Scientist: The target is the host cell division inhibitor Icd-like protein from Gammaproteobacteria: MREQPPTRHRPTLYLVYATPLADGRTVKDTVAARDEDEAYQKARELYPRDRFAVTVYLQSADDD

The starting binder is a nanobody, numbered sequentially along its chain: QVQLQESGGGLVQPGGSLRLSCAASGSISRIDLAGWYRQAPGKQREPVAISDYYGGTLYAEPVKGRFTISRDNAQNKVYLQMNSLKPEDTAVYYCWLFSVRRETDSWGQGTQVTVSS

A model of the two together, with the target as the first chain:
């Protein structure tokens, strides 16, 4: 059986907003994750909690 | 637009405590990042404490262990509990919010905190 190539299991993209303590300018990034909890954990790895405050947001709010 | 109303500032002796409050109103869906900044005379505004939606907190080194940020997402309020206050904490304290849906921040008008021996 030949399925559709390539697979269409696209990861869900989450926006990451990180504010560094040093200057307070929020930066924008993205991570791929299965859910919001995983997105937050990945964001924490990219933006350590001793230097950044982070939040994440599903890039598509309509979930279609 | 979002409007921020600060309260709780004042004059206090060294070693004392104050609790700052910030009430957010207007067109907000949720507070994604919230924080407190301060500006002393002749200095640039600096971050004091920042809270994220998930309970993460970040503090400037001079205030660690003395200040605690907290938030009430249901009432759109942010607090700063300030303990063991020192003269160098004297500044105007500003509430700050960031909303992902609007991709913008908002600032309060500031509240004066004066620690005088």
């Amino acid at each position: 059986m030949r399925e559709q190539p390539p697979t269409r299991h696209r990861p869900t993209l989450y926006l990451v907003y990180a504010t560094p303590l040093a200057d307070g300018r929020t930066v924008k990034d993205t991570v791929a994750a299965r859910d919001e909890d995983e997105a937050y954990q990945k964001a924490r790895e990219l933006y350590p909690r001793d230097r950044f405050a982070v939040t994440v947001y599903l890039q598509s709010a309509d979930d279609d | 637009q979002v409007q921020l109303q600060e309260s709780g500032g004042g004059l206090v002796q060294p070693g004392g405590s104050l609790r700052l409050s910030c009430a957010a109103s207007g067109s907000i869906s949720r507070i994604d990042l919230a924080g407190w900044y301060r500006q002393a005379p002749g200095k640039q505004r600096e971050p004091v404490a920042i809270s994220d939606y998930y309970g993460g907190t970040l503090y400037a080194e001079p205030v660690k262990g003395r200040f605690t940020i907290s938030r009430d997402n249901a009432q759109n309020k942010v607090y700063l509990q300030m303990n063991s206050l020192k003269p160098e904490d004297t500044a105007v304290y500003y509430c700050w919010l960031f909303s992902v849906r609007r991709e913008t921040d908002s600032w309060g008008q500031g509240t004066q905190v004066t620690v005088s021996s």

All structures and outcomes here are computed rather than measured.

The first design makes G56D in CDR2 and R101L in CDR3, where the old residues only graze target Y40 and Y57, respectively. Would this variant hurt the binder's grip?

Colleague: No, predicted binding holds steady, and we keep the starting sequence as the working design. D56 hydrogen-bonds to target Y40 and forms salt bridges with target R44 and R49, while L101 rests against target Y57. Binder R30 loses its hydrogen bond to the backbone of target V56, which may offset those gains.

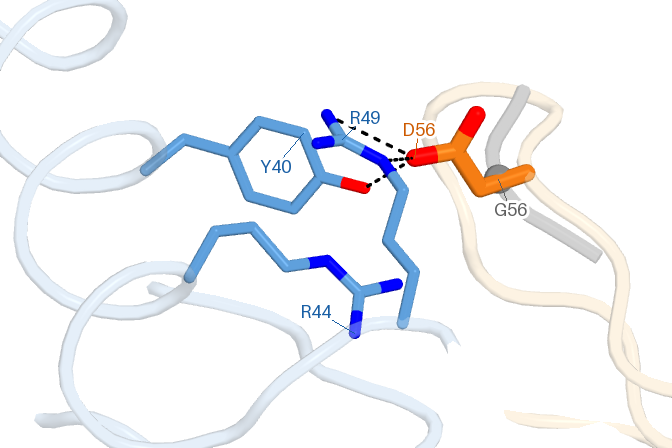
G56D is shown with the old side chain in gray, the new one in orange, and target Y40, R44 and R49 in blue. Dashes in these pictures mark polar contacts in a single prediction; the description keeps to bonds found in a majority of the models.

Scientist: Binder D52, in CDR2, lies against target Y40, hydrogen-bonds to it and forms a salt bridge with target R44. Before I order D52Y, does it hurt binding?

Colleague: Yes, predicted binding suffers. The binder's placement is too uncertain to read new contacts, but tyrosine removes the charge that pairs with target R44 and may be too bulky here.

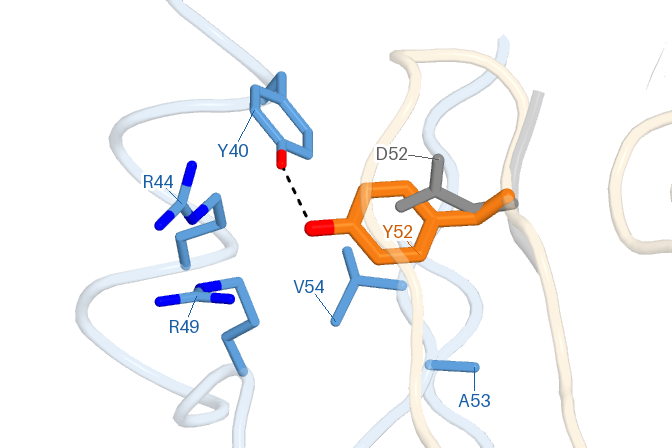
D52Y is shown with target Y40, R44, R49, A53 and V54.

Scientist: Explain what D52F does together with Y53N, which replaces a CDR2 tyrosine that just brushes target T55.

Colleague: The pair is predicted to impair binding, and no reliable arrangement of the complex emerges. Phenylalanine can supply neither the hydrogen bond nor the salt bridge of binder D52, a plausible cause, though Y53N may contribute.

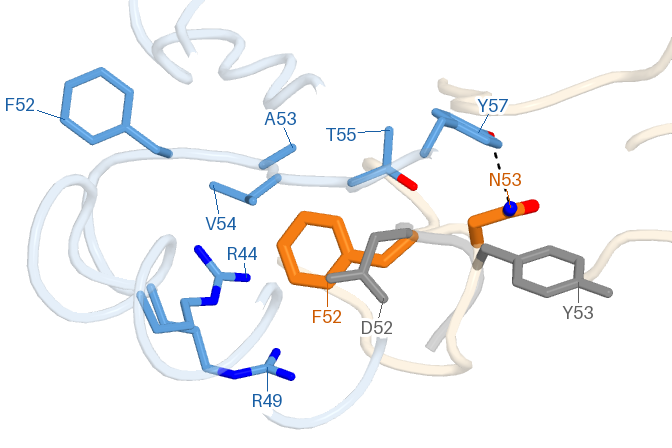
D52F and Y53N appear with target R44, R49, F52, A53, V54, T55 and Y57.

Scientist: Does binding survive D52L with W96N? That replaces the same aspartate and a CDR3 tryptophan resting on target T19.

Colleague: No, it is expected to weaken, and the bound geometry is again uncertain. Leucine is closer to aspartate in size, so the missing carboxylate looks like the common thread, but losing the tryptophan's broad surface could also matter.

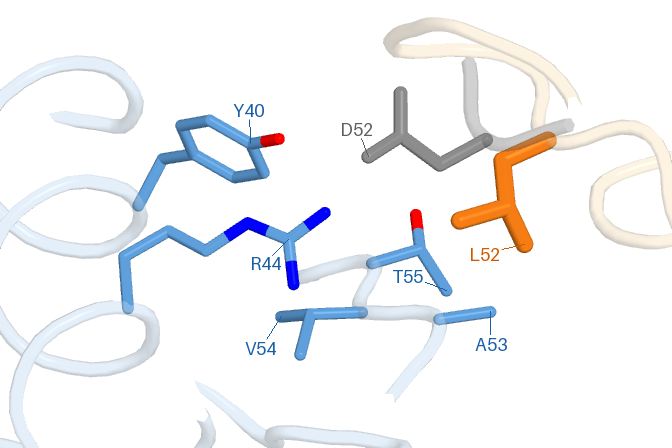
D52L is shown with target Y40, R44, A53, V54 and T55.

Scientist: Binder I31, in CDR1, has no stable contact with the target. Would I31L hurt the grip?

Colleague: No, it is predicted to improve it, and I31L joins the working design. L31 has no consistent target contact either, so the contacts do not explain the gain.

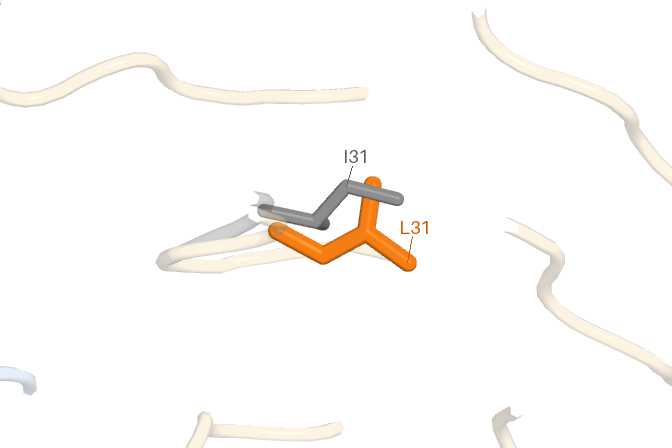
I31L is shown with no target residue close enough to draw.

Scientist: Binder V100, in CDR3, sits against target Y17 and Y57. Before V100L goes on the order sheet, does it hurt binding?

Colleague: Yes, modelled binding suffers, so valine stays. Leucine keeps both tyrosine contacts and reaches target T55, but binder W96 comes away from target T19. Its different shape may disturb how the loop sits.

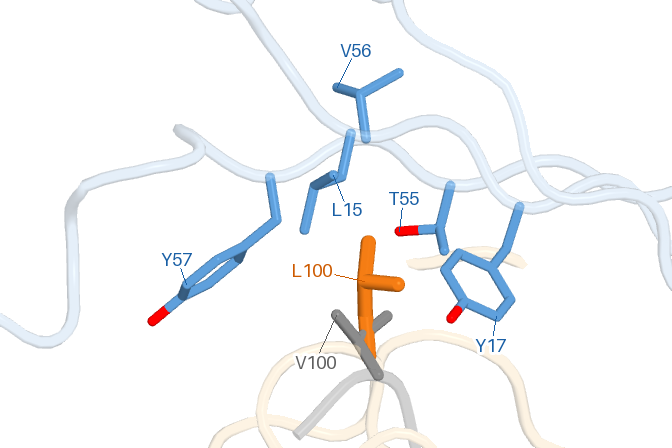
V100L appears with target L15, Y17, T55, V56 and Y57.

Scientist: Binder L58, in CDR2, touches target L21, D50 and F52. Binder E103, in CDR3, lies against target Y17, hydrogen-bonds to it and pairs with target K28. Explain what L58I with E103D does.

Colleague: It impairs predicted binding. I58 keeps the leucine's contacts and adds target R51, while D103 retains the salt bridge but loses target Y17. The shorter acid probably cannot reach both partners, although neither change is tried alone.

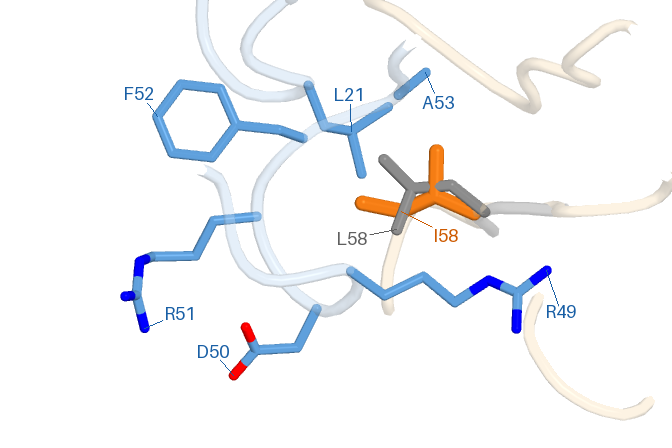
L58I is shown with target L21, R49, D50, R51, F52 and A53.

Scientist: Binder L33, in CDR1, lies along target strand residues A53, V54 and T55. Does binding survive L33M intact?

Colleague: Yes, it is predicted to be about the same, so we keep leucine. Methionine also reaches target Y17, and binder R30 gains hydrogen bonds to target T55 and Y57. The cost of ordering flexible side chains may cancel the benefit.

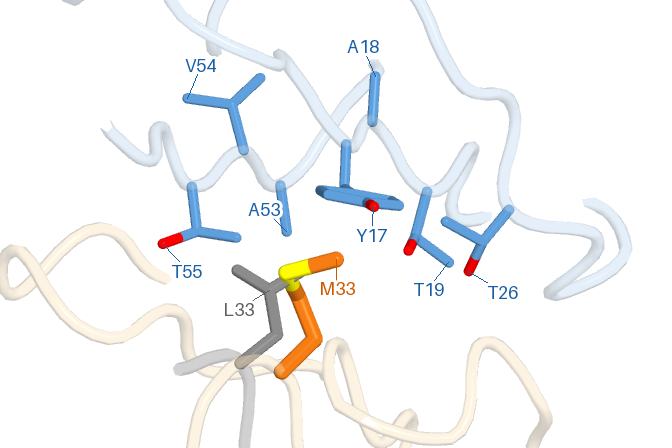
L33M appears with target Y17, T19, A53, V54 and T55.

Scientist: Binder F98, in CDR3, presses against target Y17 and T26, while E103 engages target Y17 and K28. Would F98Q with E103K hurt the grip?

Colleague: Yes, it is expected to weaken binding. Q98 only skims target T26, and K103 finds no lasting partner. Binder R30 and D32 gain contacts, but L33 and W96 lose some. Removing the aromatic ring and placing a positive charge near target K28 could both be responsible.

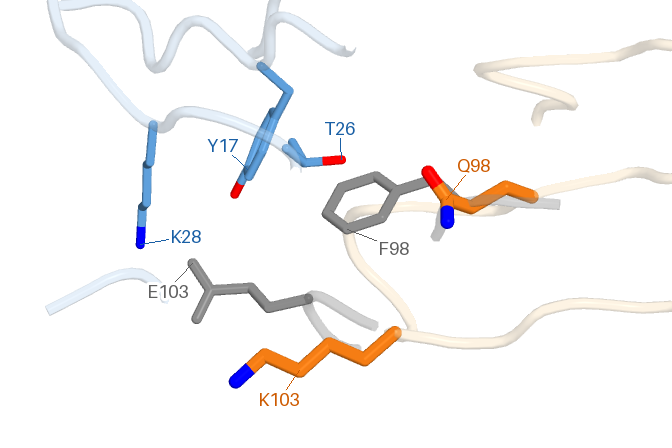
F98Q and E103K are shown with target Y17, T26 and K28.

Scientist: Binder R30, in CDR1, hydrogen-bonds to the backbone of target V56. Before I order R30K, does it hurt binding?

Colleague: No, it is essentially neutral in the predictions, and arginine stays. Lysine makes no stable target contact, which suggests that this hydrogen bond is dispensable.

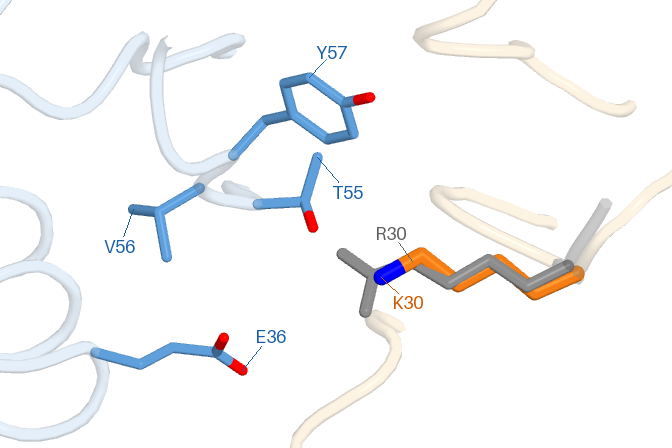
R30K appears with target E36, T55, V56 and Y57.

Scientist: Binder Y54, in CDR2, nestles against target E36, Y40 and V56, with hydrogen bonds to E36 and the V56 backbone. Explain what Y54W does.

Colleague: It leaves predicted binding about the same and is not carried forward. Tryptophan loses both hydrogen bonds but keeps the packing and adds target T55, to which binder D32 now hydrogen-bonds. The added contact may make up for the lost bonds.

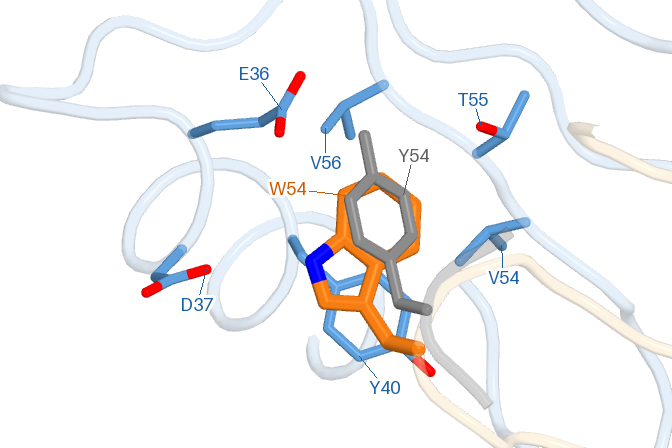
Y54W is shown with target E36, Y40, T55 and V56.

Scientist: Back at binder V100, against target Y17 and Y57, does binding survive V100I intact?

Colleague: Yes, computed binding is intact but no better, so valine stays. Isoleucine touches target Y17, T55 and Y57, as leucine does, yet binder W96 keeps its contact. Valine and isoleucine both branch next to the backbone, so that shape may suit this site.

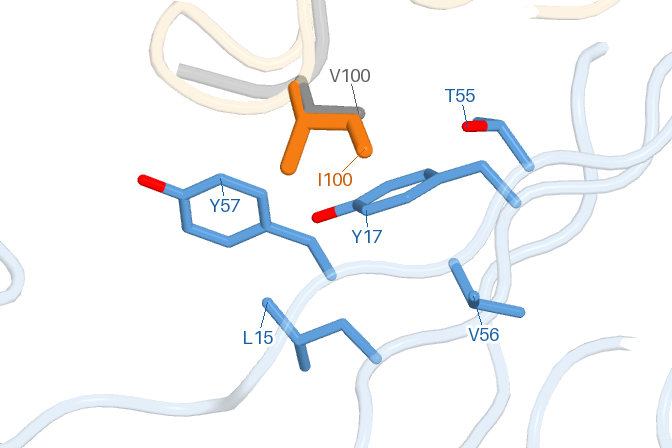
V100I appears with target L15, Y17, T55, V56 and Y57.

Scientist: In the working design, D52 touches and hydrogen-bonds to target Y40 but lacks the salt bridge to R44, and L58 meets target L21, D50 and F52. Would D52E with L58V hurt the grip?

Colleague: No, it is predicted to improve it greatly, and both changes enter the working design. E52 keeps target Y40, forms the salt bridge with R44, and touches target V54 while hydrogen-bonding to its backbone. V58 meets target L21, R49, F52 and A53. Binder I50 gains target T19, and the backbone of binder T57 bonds to target R49, though binder R30 and Y54 lose some contacts. Glutamate's extra reach probably places the charge better, but the credit belongs to the pair.

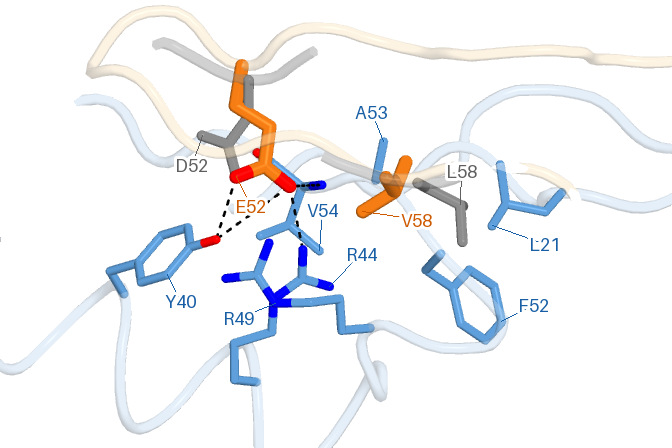
D52E and L58V are shown with target L21, Y40, R44, R49, F52, A53 and V54.

Scientist: Binder G55, in CDR2, has no consistent target contact. Before I put G55D on the order sheet, does it hurt binding?

Colleague: No, it is predicted to be neutral, and we keep glycine. Binder E52 picks up target A53, but the new aspartate finds no steady partner, which may be why it matters little.

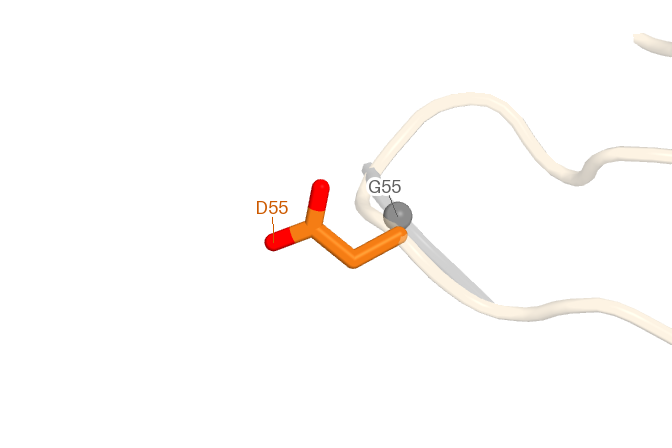
G55D is shown with no target residue near enough to draw.

Scientist: Binder R30 now rests on target Y57, while binder Y54 touches and hydrogen-bonds to target E36. Explain what R30Y with Y54P does.

Colleague: It impairs modelled binding. Y30 has no stable target contact, and P54 touches target E36 and V56 without the hydrogen bond. New hydrogen bonds form elsewhere, but binder I50 loses target T19 and binder V58 loses target F52. Proline's rigid backbone may distort CDR2, though R30Y could share the blame.

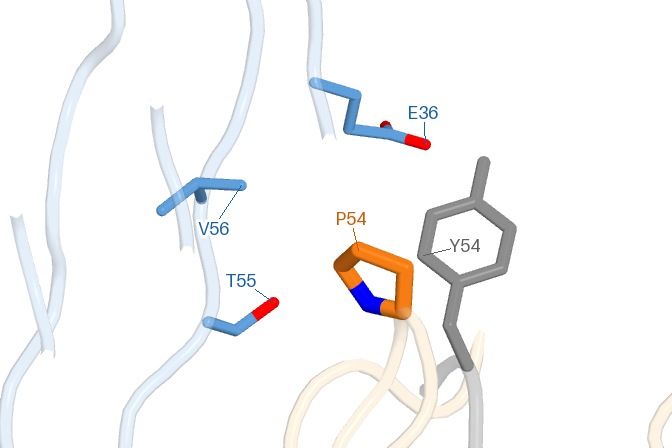
Y54P appears with target E36, T55 and V56.

Scientist: Binder R101 only grazes target Y57. Does binding survive R101K intact?

Colleague: Yes, predicted binding is about the same, so the working design keeps arginine. Lysine makes no lasting target contact, consistent with a minor role for this side chain.

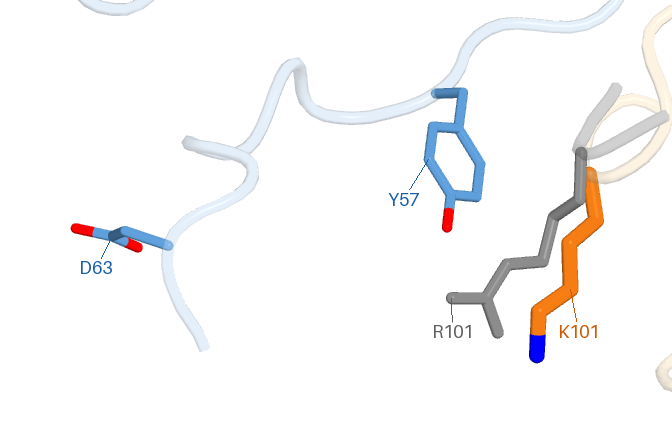
R101K is shown with target Y57 and D63.

Scientist: Now R101K comes with A34M, at a CDR1 position with no steady hold on the target. Would that variant hurt the grip?

Colleague: No, it is predicted to improve it, and both changes are kept. M34 has no stable target contact, but K101 now rests on target Y57. Binder R30 forms a salt bridge with target E36, and binder L31 touches target Y57 and bonds through its backbone to target T55. Binder L33 loses target V54, and binder T57 loses its bond to target R49. Since R101K alone is neutral, methionine probably helps indirectly, perhaps by repositioning CDR1, though it may need the lysine.

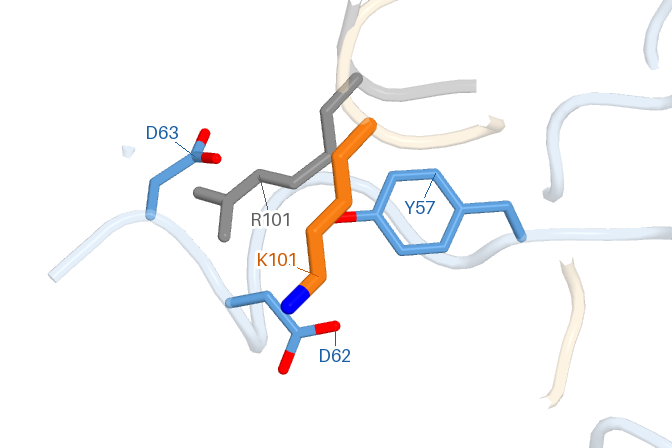
R101K appears with target Y57, D62 and D63.

Scientist: Which design is best overall?

Colleague: The one carrying I31L, A34M, D52E, L58V and R101K, which has a confidently modelled interface and far better predicted binding than the start: QVQLQESGGGLVQPGGSLRLSCAASGSISRLDLMGWYRQAPGKQREPVAISEYYGGTVYAEPVKGRFTISRDNAQNKVYLQMNSLKPEDTAVYYCWLFSVKRETDSWGQGTQVTVSS

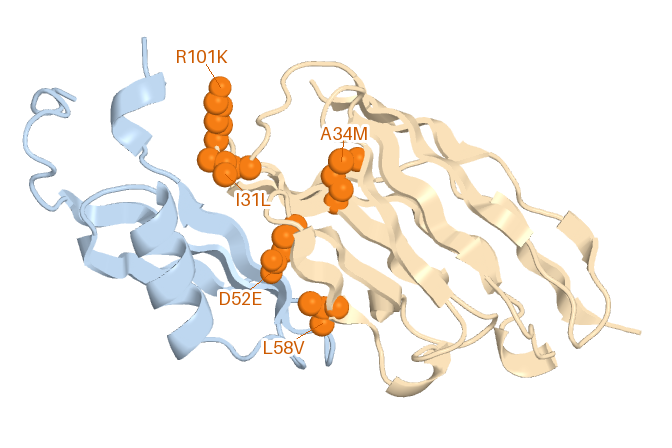
The whole final complex is shown with the target in pale blue, the binder in pale orange and the side chains that differ from the start as orange spheres.

Scientist: What does this target want from a binder?

Colleague: The predictions favor long acidic side chains at binder positions 52 and 103, each meeting a tyrosine and a positive charge. E52 engages target Y40 and R44, and E103 engages target Y17 and K28.

They also favor hydrophobic cover over the target's strands and the adjoining loop. Binder L33, I50 and V58 cover target T55, T19, A53, F52 and L21, with framework P47 and Y37 against the loop around target G24. Binder W96, F98 and V100 meet target T19, Y17 and Y57, and position 100 accepts valine or isoleucine. Either tyrosine or tryptophan serves at binder position 54, beside target E36. In CDR1, L31 and M34 are favored, the latter tried only with K101.

The predictions argue against uncharged replacements at binder position 52 and leucine at 100. Less firmly, because the changes come in pairs, they disfavor shortening or reversing the acid at 103, removing the aromatics at 96 or 98, and proline at 54. Extra contacts alone are no guarantee of better predicted binding.